The target is a DUF5678 domain-containing protein from Planctomycetota, possibly just one domain of it.

Target sequence: MRKPDVTIRGTRHASAQEAIAQVSVSRDNHAIVVGGTYLSVAKAEAERLEASGIPFAYLCVRDGRIVTVPVHD

The site spans a helix around target residues 17–25, the loop after it, and strands around residues 58–69. The binder is a nanobody, numbered sequentially along its chain.

Starting nanobody: QVQLVESGGGLVQAGGSLRLSCTASGRTSDILLIAWFRQAPGKERDRVSAIFTSIDVTWYHDSVKGRFTISRDNAKNTVYLQMNSLKPEDTAVYYCAAKKEGPRYSIDNYDYWGQGTQVTVSS

Structure prediction before any mutation:
């Protein structure tokens, strides 16, 4: 059975740390996690994903840690 | 509301070393990361390295990996750039910059910039 295909524009990373490091220096504005995959994406792509209803989370730095902030239905 | 002051620049022979410092003052509690940039005459400002203030995450441009090391001393509100094995192409004005967390967890434009410190590497 074929999974629904959702194409996400961004850069894949091996870890949350790498995604966060990449957004410090790139045009991608957000580090996110989608289905266990870490990405760095542009602002417009994050907005598109929010509007799509696809579950994902932003990665952010809080209290000396990388934490997730879910955006899901 | 944040001031950044660079120091440690100078003239050095190729193969030499310098350590740059960037000291932050003012309302520093919201600073997410500090980065070093450099700009040679007639060129765009390039990213060199970055360090997050509260997590152990760093970044280096490929051209400086293995030669430059970024580190922080949070007690002194200071970030260091140790530059080893310097080459003439490292000659530039070096700037530190600080980024606060942006809206919607965005990590984008740098909010504060120092005035720069000159590094000159002679052959």

All structures and binding outcomes here are computed predictions, not measurements. Each variant is compared with its parent, the best design so far. Mutations are always in the binder.

## Variant 1

What does L33V/F52Y/K99T do? Binder L33 in CDR1 rests on target S24, F52 in CDR2 on I20, S24 and V61, and K99 in CDR3 grazes V23 and S24.

The variant is far superior by the score and becomes the parent. V33 and Y52 keep the old contacts, and Y52 adds a hydrogen bond to the target's I20 backbone, while T99 holds no steady contact. Elsewhere, binder L32 loosens from V61, E101 forms a salt bridge with target R62, and R104 meets E50 and Y58. The new hydroxyl plausibly helps, but no mutation is isolated.

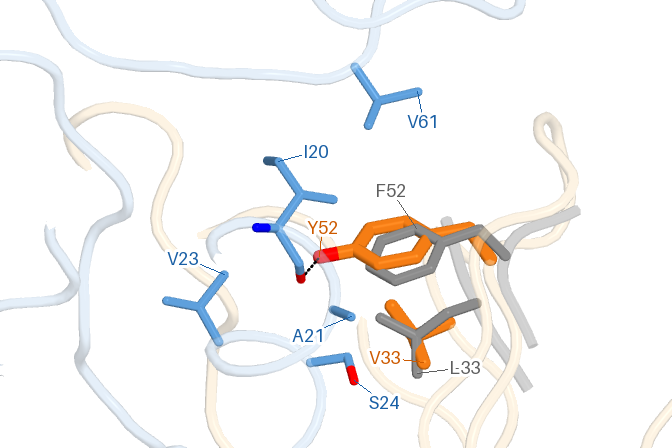
F52Y and L33V near target I20, S24 and V61, with old side chains gray, new ones orange and target residues blue. These views use one predicted model apiece and draw its polar contacts as dashes; only those that persist from model to model count as bonds in the text.

## Variant 2

How does Y105R/I107V/Y110K fare? In CDR3, Y105 lies against target Y58, C60, R62 and V69, I107 against V23 and S24, and Y110 hydrogen-bonds to the S24 backbone.

Predicted binding is much weaker. The pose shifts: V107 moves to Y58, K110 has no lasting contact, and binder R47 and W59 lose target V25. R105 sits near target R62, so repulsion may contribute.

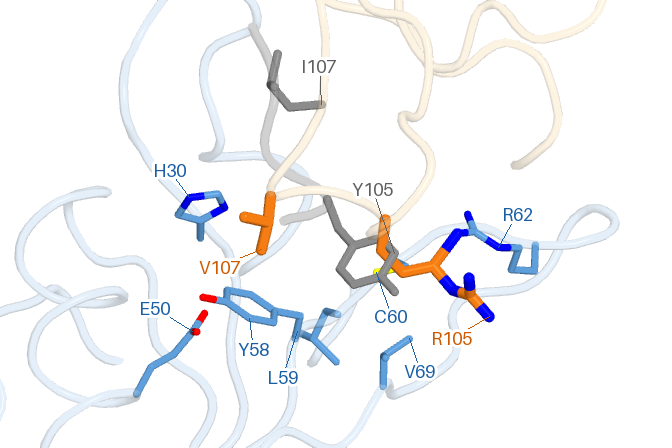
Y105R and I107V with target Y58, C60, R62 and V69.

## Variant 3

What about S106Q, at a CDR3 serine touching target H30?

It is inferior by the score. Q106 reaches N29 as well as H30, and binder L32 regains V61, so these added contacts leave the decline unexplained.

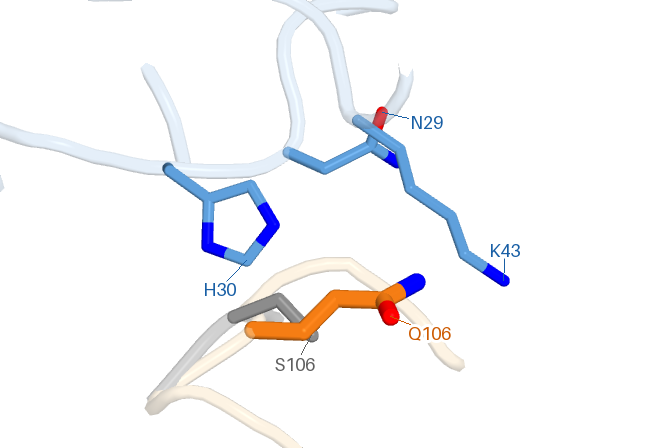
S106Q with target N29, H30 and K43.

## Variant 4

What follows from L32M/W59I/R104E? Binder L32 skims target V61, and W59 in CDR2 covers A21 and V25. R104 has a backbone hydrogen bond to H30, touches Y58 and forms a salt bridge with E50.

The variant is predicted to bind far more weakly and cannot be placed reliably. Facing E50 with an acid and removing a broad ring from the helix are both plausible causes.

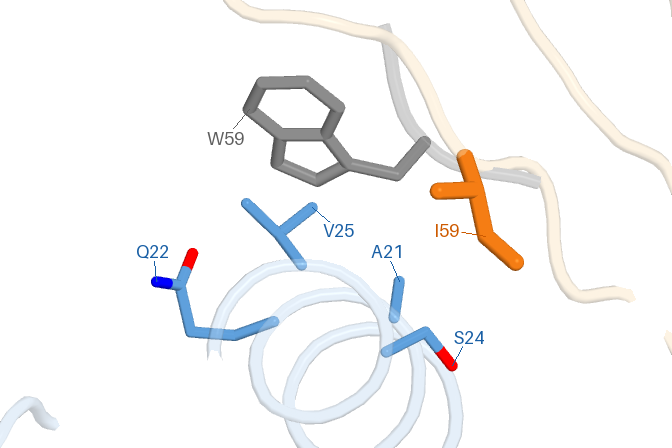
W59I with target A21, S24 and V25.

## Variant 5

Does D108K matter, given that this CDR3 aspartate has no steady target contact?

Weaker binding is predicted. K108 just reaches target R27, and bringing positive charges together may be the cost.

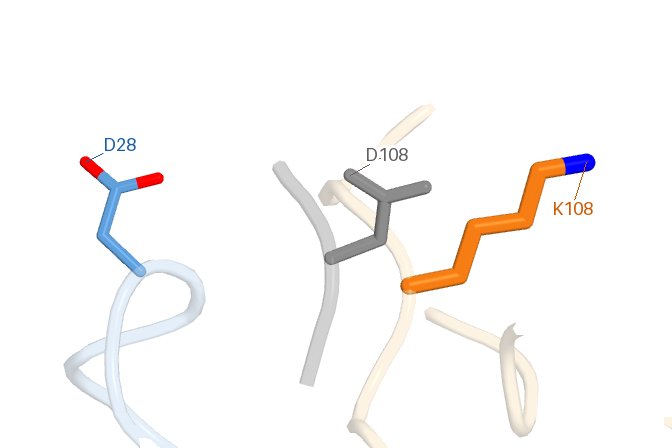
D108K with target D28.

## Variant 6

Where does L32P/Y52Q/R104L lead? Binder L32 grazes target V61, Y52 contacts I20, S24 and V61, and R104 pairs with E50.

By the score it is far inferior, with no dependable pose. Losing the aromatic ring, losing the salt bridge or constraining CDR1 with proline could each contribute.

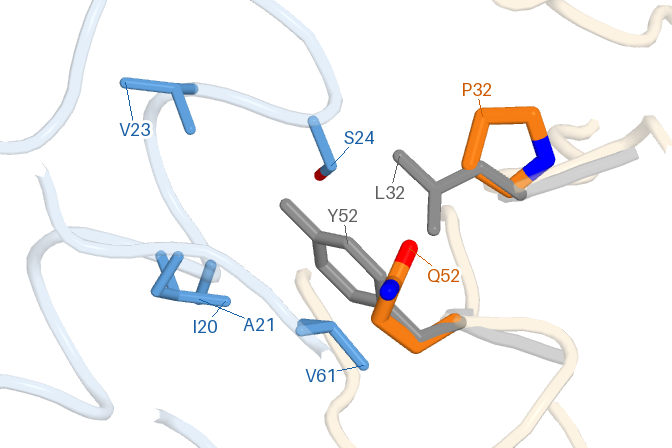
Y52Q and L32P laid onto the parent's pose, near target I20, S24 and V61.

## Variant 7

What happens with S54K, at a CDR2 serine that brushes target V61 and G64?

The variant is predicted to bind more tightly and becomes the parent. K54 only skims G64, so its direct contacts do not explain the gain.

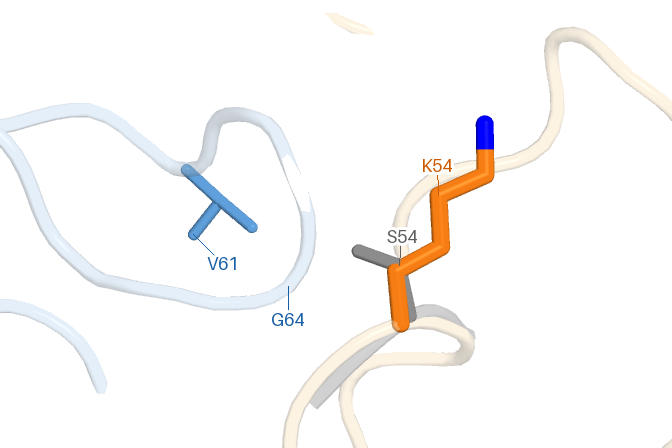
S54K with target V61 and G64.

## Variant 8

How does R104Y compare? In this parent, binder R104 forms salt bridges with target E47 and E50, alongside its H30 and Y58 contacts.

This single mutation is far inferior by the score. Y104 holds no steady contact, and binder Y105 loses R62, although L32 regains V61. Neutral tyrosine cannot form salt bridges, which suggests that the charge matters here.

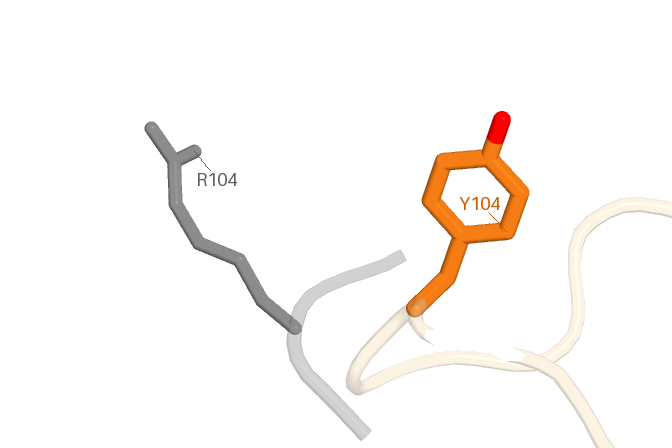
R104Y, with the parent laid onto the new pose and no target residue near enough to draw.

## Variant 9

What is the effect of P103H, where the CDR3 proline lightly touches target H30?

The prediction is weaker binding. H103 brushes H30 just as lightly, so contacts offer no explanation. Proline's rigidity may help shape the loop beside R104.

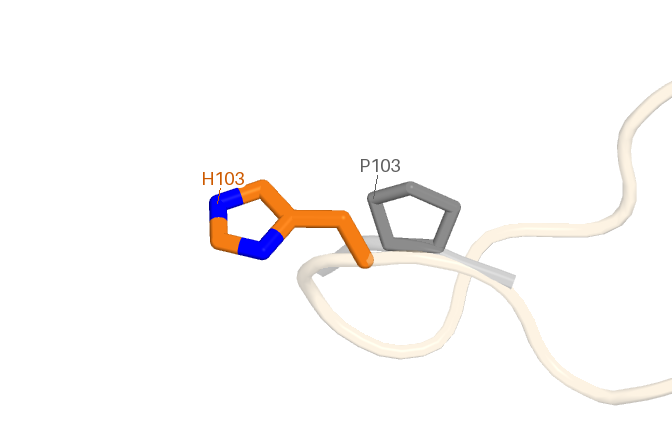
P103H, with no target residue near enough to draw.

## Variant 10

What comes of I55K/E101Q/P103D? Binder I55 in CDR2 nestles against target V61, G64, R65 and I66, E101 pairs with R62, and P103 grazes H30.

The variant is far inferior by the score, and its placement is uncertain. It puts a charge on a largely nonpolar patch and removes both a salt bridge and the proline; any of these may hurt.

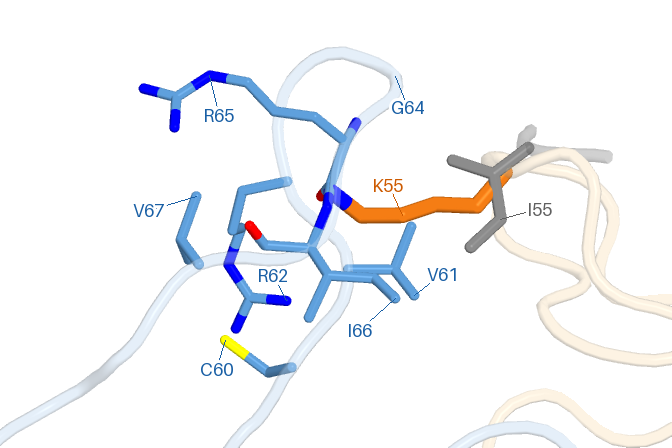
I55K laid onto the parent's pose, near target V61, G64, R65 and I66.

## Variant 11

How about V33F/A50V/Y105M? Binder V33 touches target S24, A50 skims S24 and V25, and Y105 spreads over the strands around C60.

Much weaker binding is predicted, and no trustworthy pose emerges. Larger side chains may crowd the helix, while methionine lacks tyrosine's flat face.

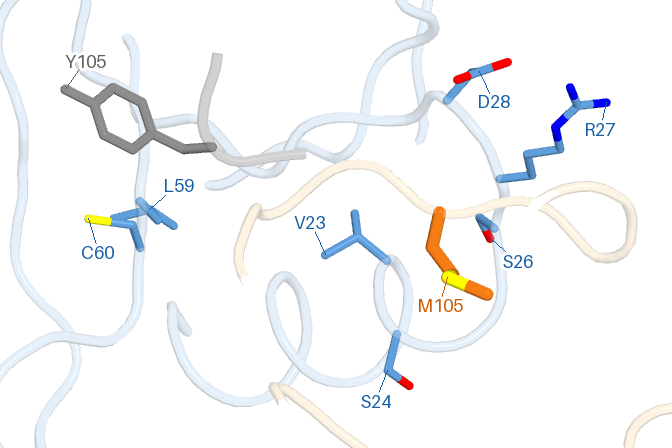
Y105M laid onto the parent's pose, near target V23, L59 and C60.

## Variant 12

What does I55Y/R104N/I107Q bring? Binder I55 sits on the target's V61–I66 patch, R104 pairs with E47 and E50, and I107 meets V23 and S24.

The result is far inferior by the score. In a different pose, Y55 lies against Q17 and E18, N104 has no stable contact, and Q107 grazes R27. Losing R104's charge is a likely contributor, given variant 8.

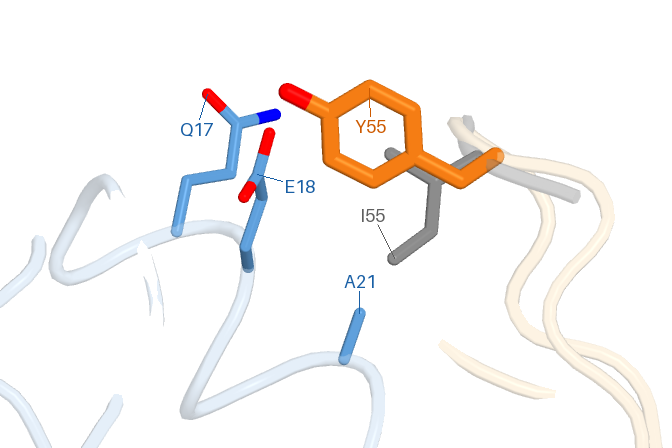
I55Y near target Q17, E18 and A21, with the parent laid onto the new pose.

## Variant 13

How does Y52F/V57L/R104G turn out? Binder Y52 hydrogen-bonds to target I20, V57 in CDR2 touches I20 and A21, and R104 bridges to E47 and E50.

It is predicted to bind far more weakly, without a reliable pose. Both the hydroxyl and the positive charge are gone, so the leucine cannot be judged separately.

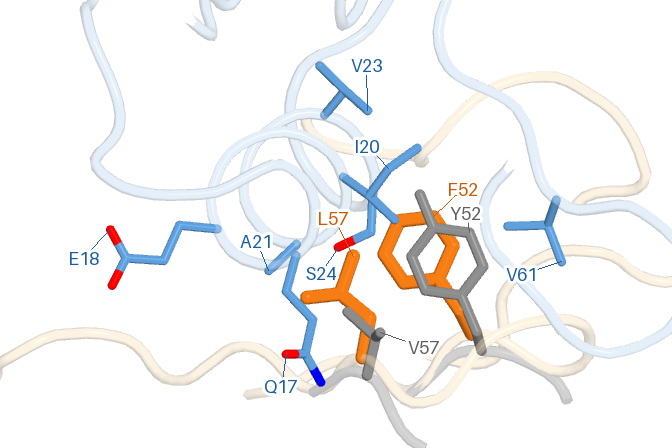
Y52F and V57L laid onto the parent's pose, near target I20, A21 and V61.

## Variant 14

What results from V33T/Y52Q/I107L? All three binder residues touch target S24, with Y52 also on I20 and V61, and I107 on V23.

The score marks it as far inferior, and its pose is unresolved. V33T and I107L roughly preserve size, making the lost ring a reasonable but unproven suspect.

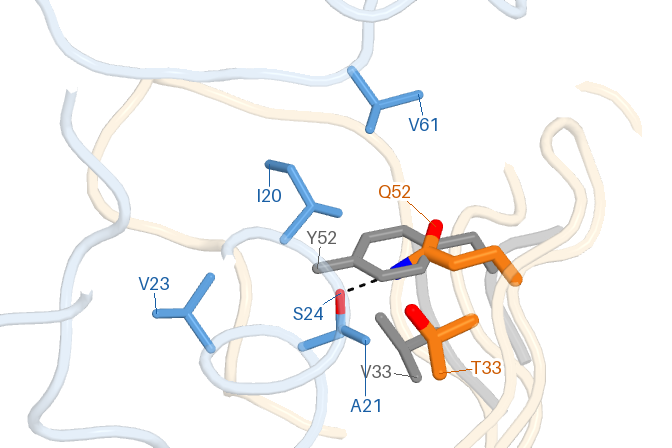
Y52Q and V33T with target I20, V23, S24 and V61.

## Variant 15

What about I55P/Y105D/Y110W? Binder I55 and Y105 lie against the target's strands, and Y110 hydrogen-bonds to the S24 backbone.

Predicted binding weakens greatly, and no placement is convincing. Proline may distort CDR2, aspartate offers little nonpolar surface, and tryptophan lacks tyrosine's hydroxyl.

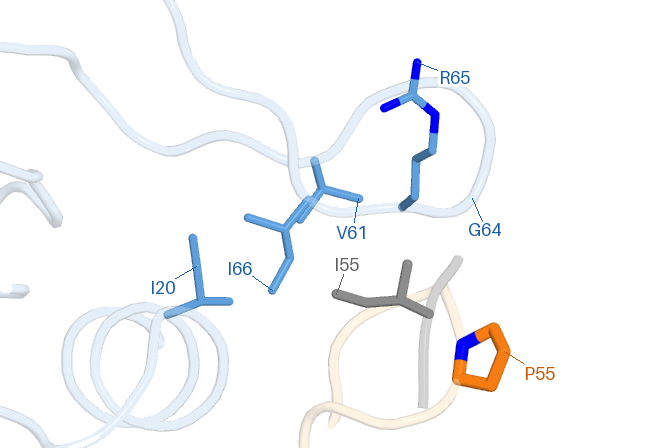
I55P laid onto the parent's pose, near target V61, G64, R65 and I66.

## Variant 16

Where does K54S/W59F/P103F land? Binder K54 skims target G64, W59 covers A21 and V25, and P103 brushes H30.

It is far inferior by the score, with an uncertain pose. It undoes variant 7's gain, shrinks the ring on the helix and removes the proline, though their shares cannot be separated.

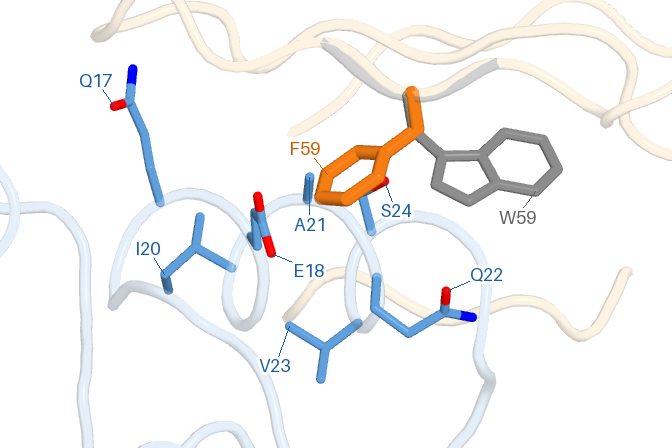
W59F laid onto the parent's pose, near target I20, A21 and S24.

## Variant 17

What does S106Y do at the serine beside target H30?

The variant is predicted to bind much more weakly. Y106 reaches H30 and K43, but the pose shifts. Binder R47 slides from V25 toward S26 and R27, and Y52 loses V61 and its I20 hydrogen bond. Together with S106Q, this suggests there is little room for bulk.

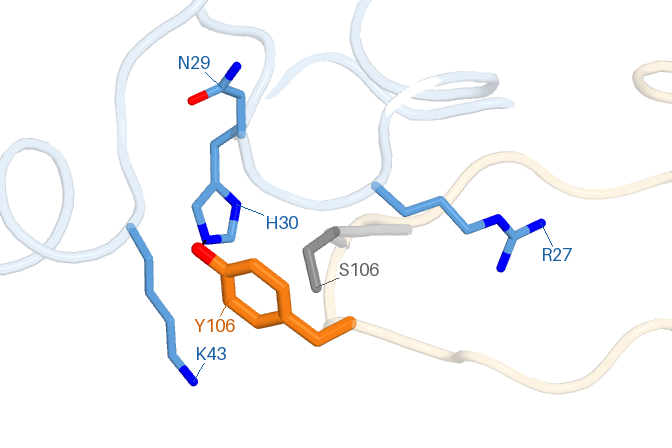
S106Y with target R27, N29, H30 and K43.

## What the target asks of a binder

The best design is variant 7, carrying L33V/F52Y/S54K/K99T, and it is far superior to the start by the score, with a confidently predicted interface.

Final nanobody: QVQLVESGGGLVQAGGSLRLSCTASGRTSDILVIAWFRQAPGKERDRVSAIYTKIDVTWYHDSVKGRFTISRDNAKNTVYLQMNSLKPEDTAVYYCAATKEGPRYSIDNYDYWGQGTQVTVSS

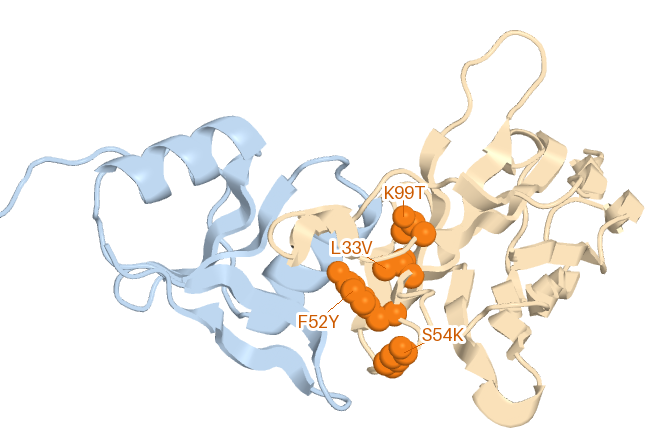
The final complex, with the target pale blue, the binder pale orange and side chains changed from the start as orange spheres.

Along the target helix, the predictions favor nonpolar cover from binder V33, V57, W59 and I107, with Y52, framework R47 and Y110 hydrogen-bonding to the backbone of I20, V25 and S24, respectively. On the strands, they favor aliphatic I55 near target V61 and I66, and aromatic Y105 across Y58, C60, R62 and V69. Binder E101 pairs with R62, and N109 hydrogen-bonds to R27. Most of these positions changed only in combination, or never, so their individual importance is uncertain.

Single mutations give firmer guidance: the predictions favor arginine at binder 104 facing target E47 and E50, small serine at 106, proline at 103 and lysine at 54. They disfavor bulk at 106, lysine at 108 near target R27, and combinations that strip the aromatic rings or salt bridges from the interface.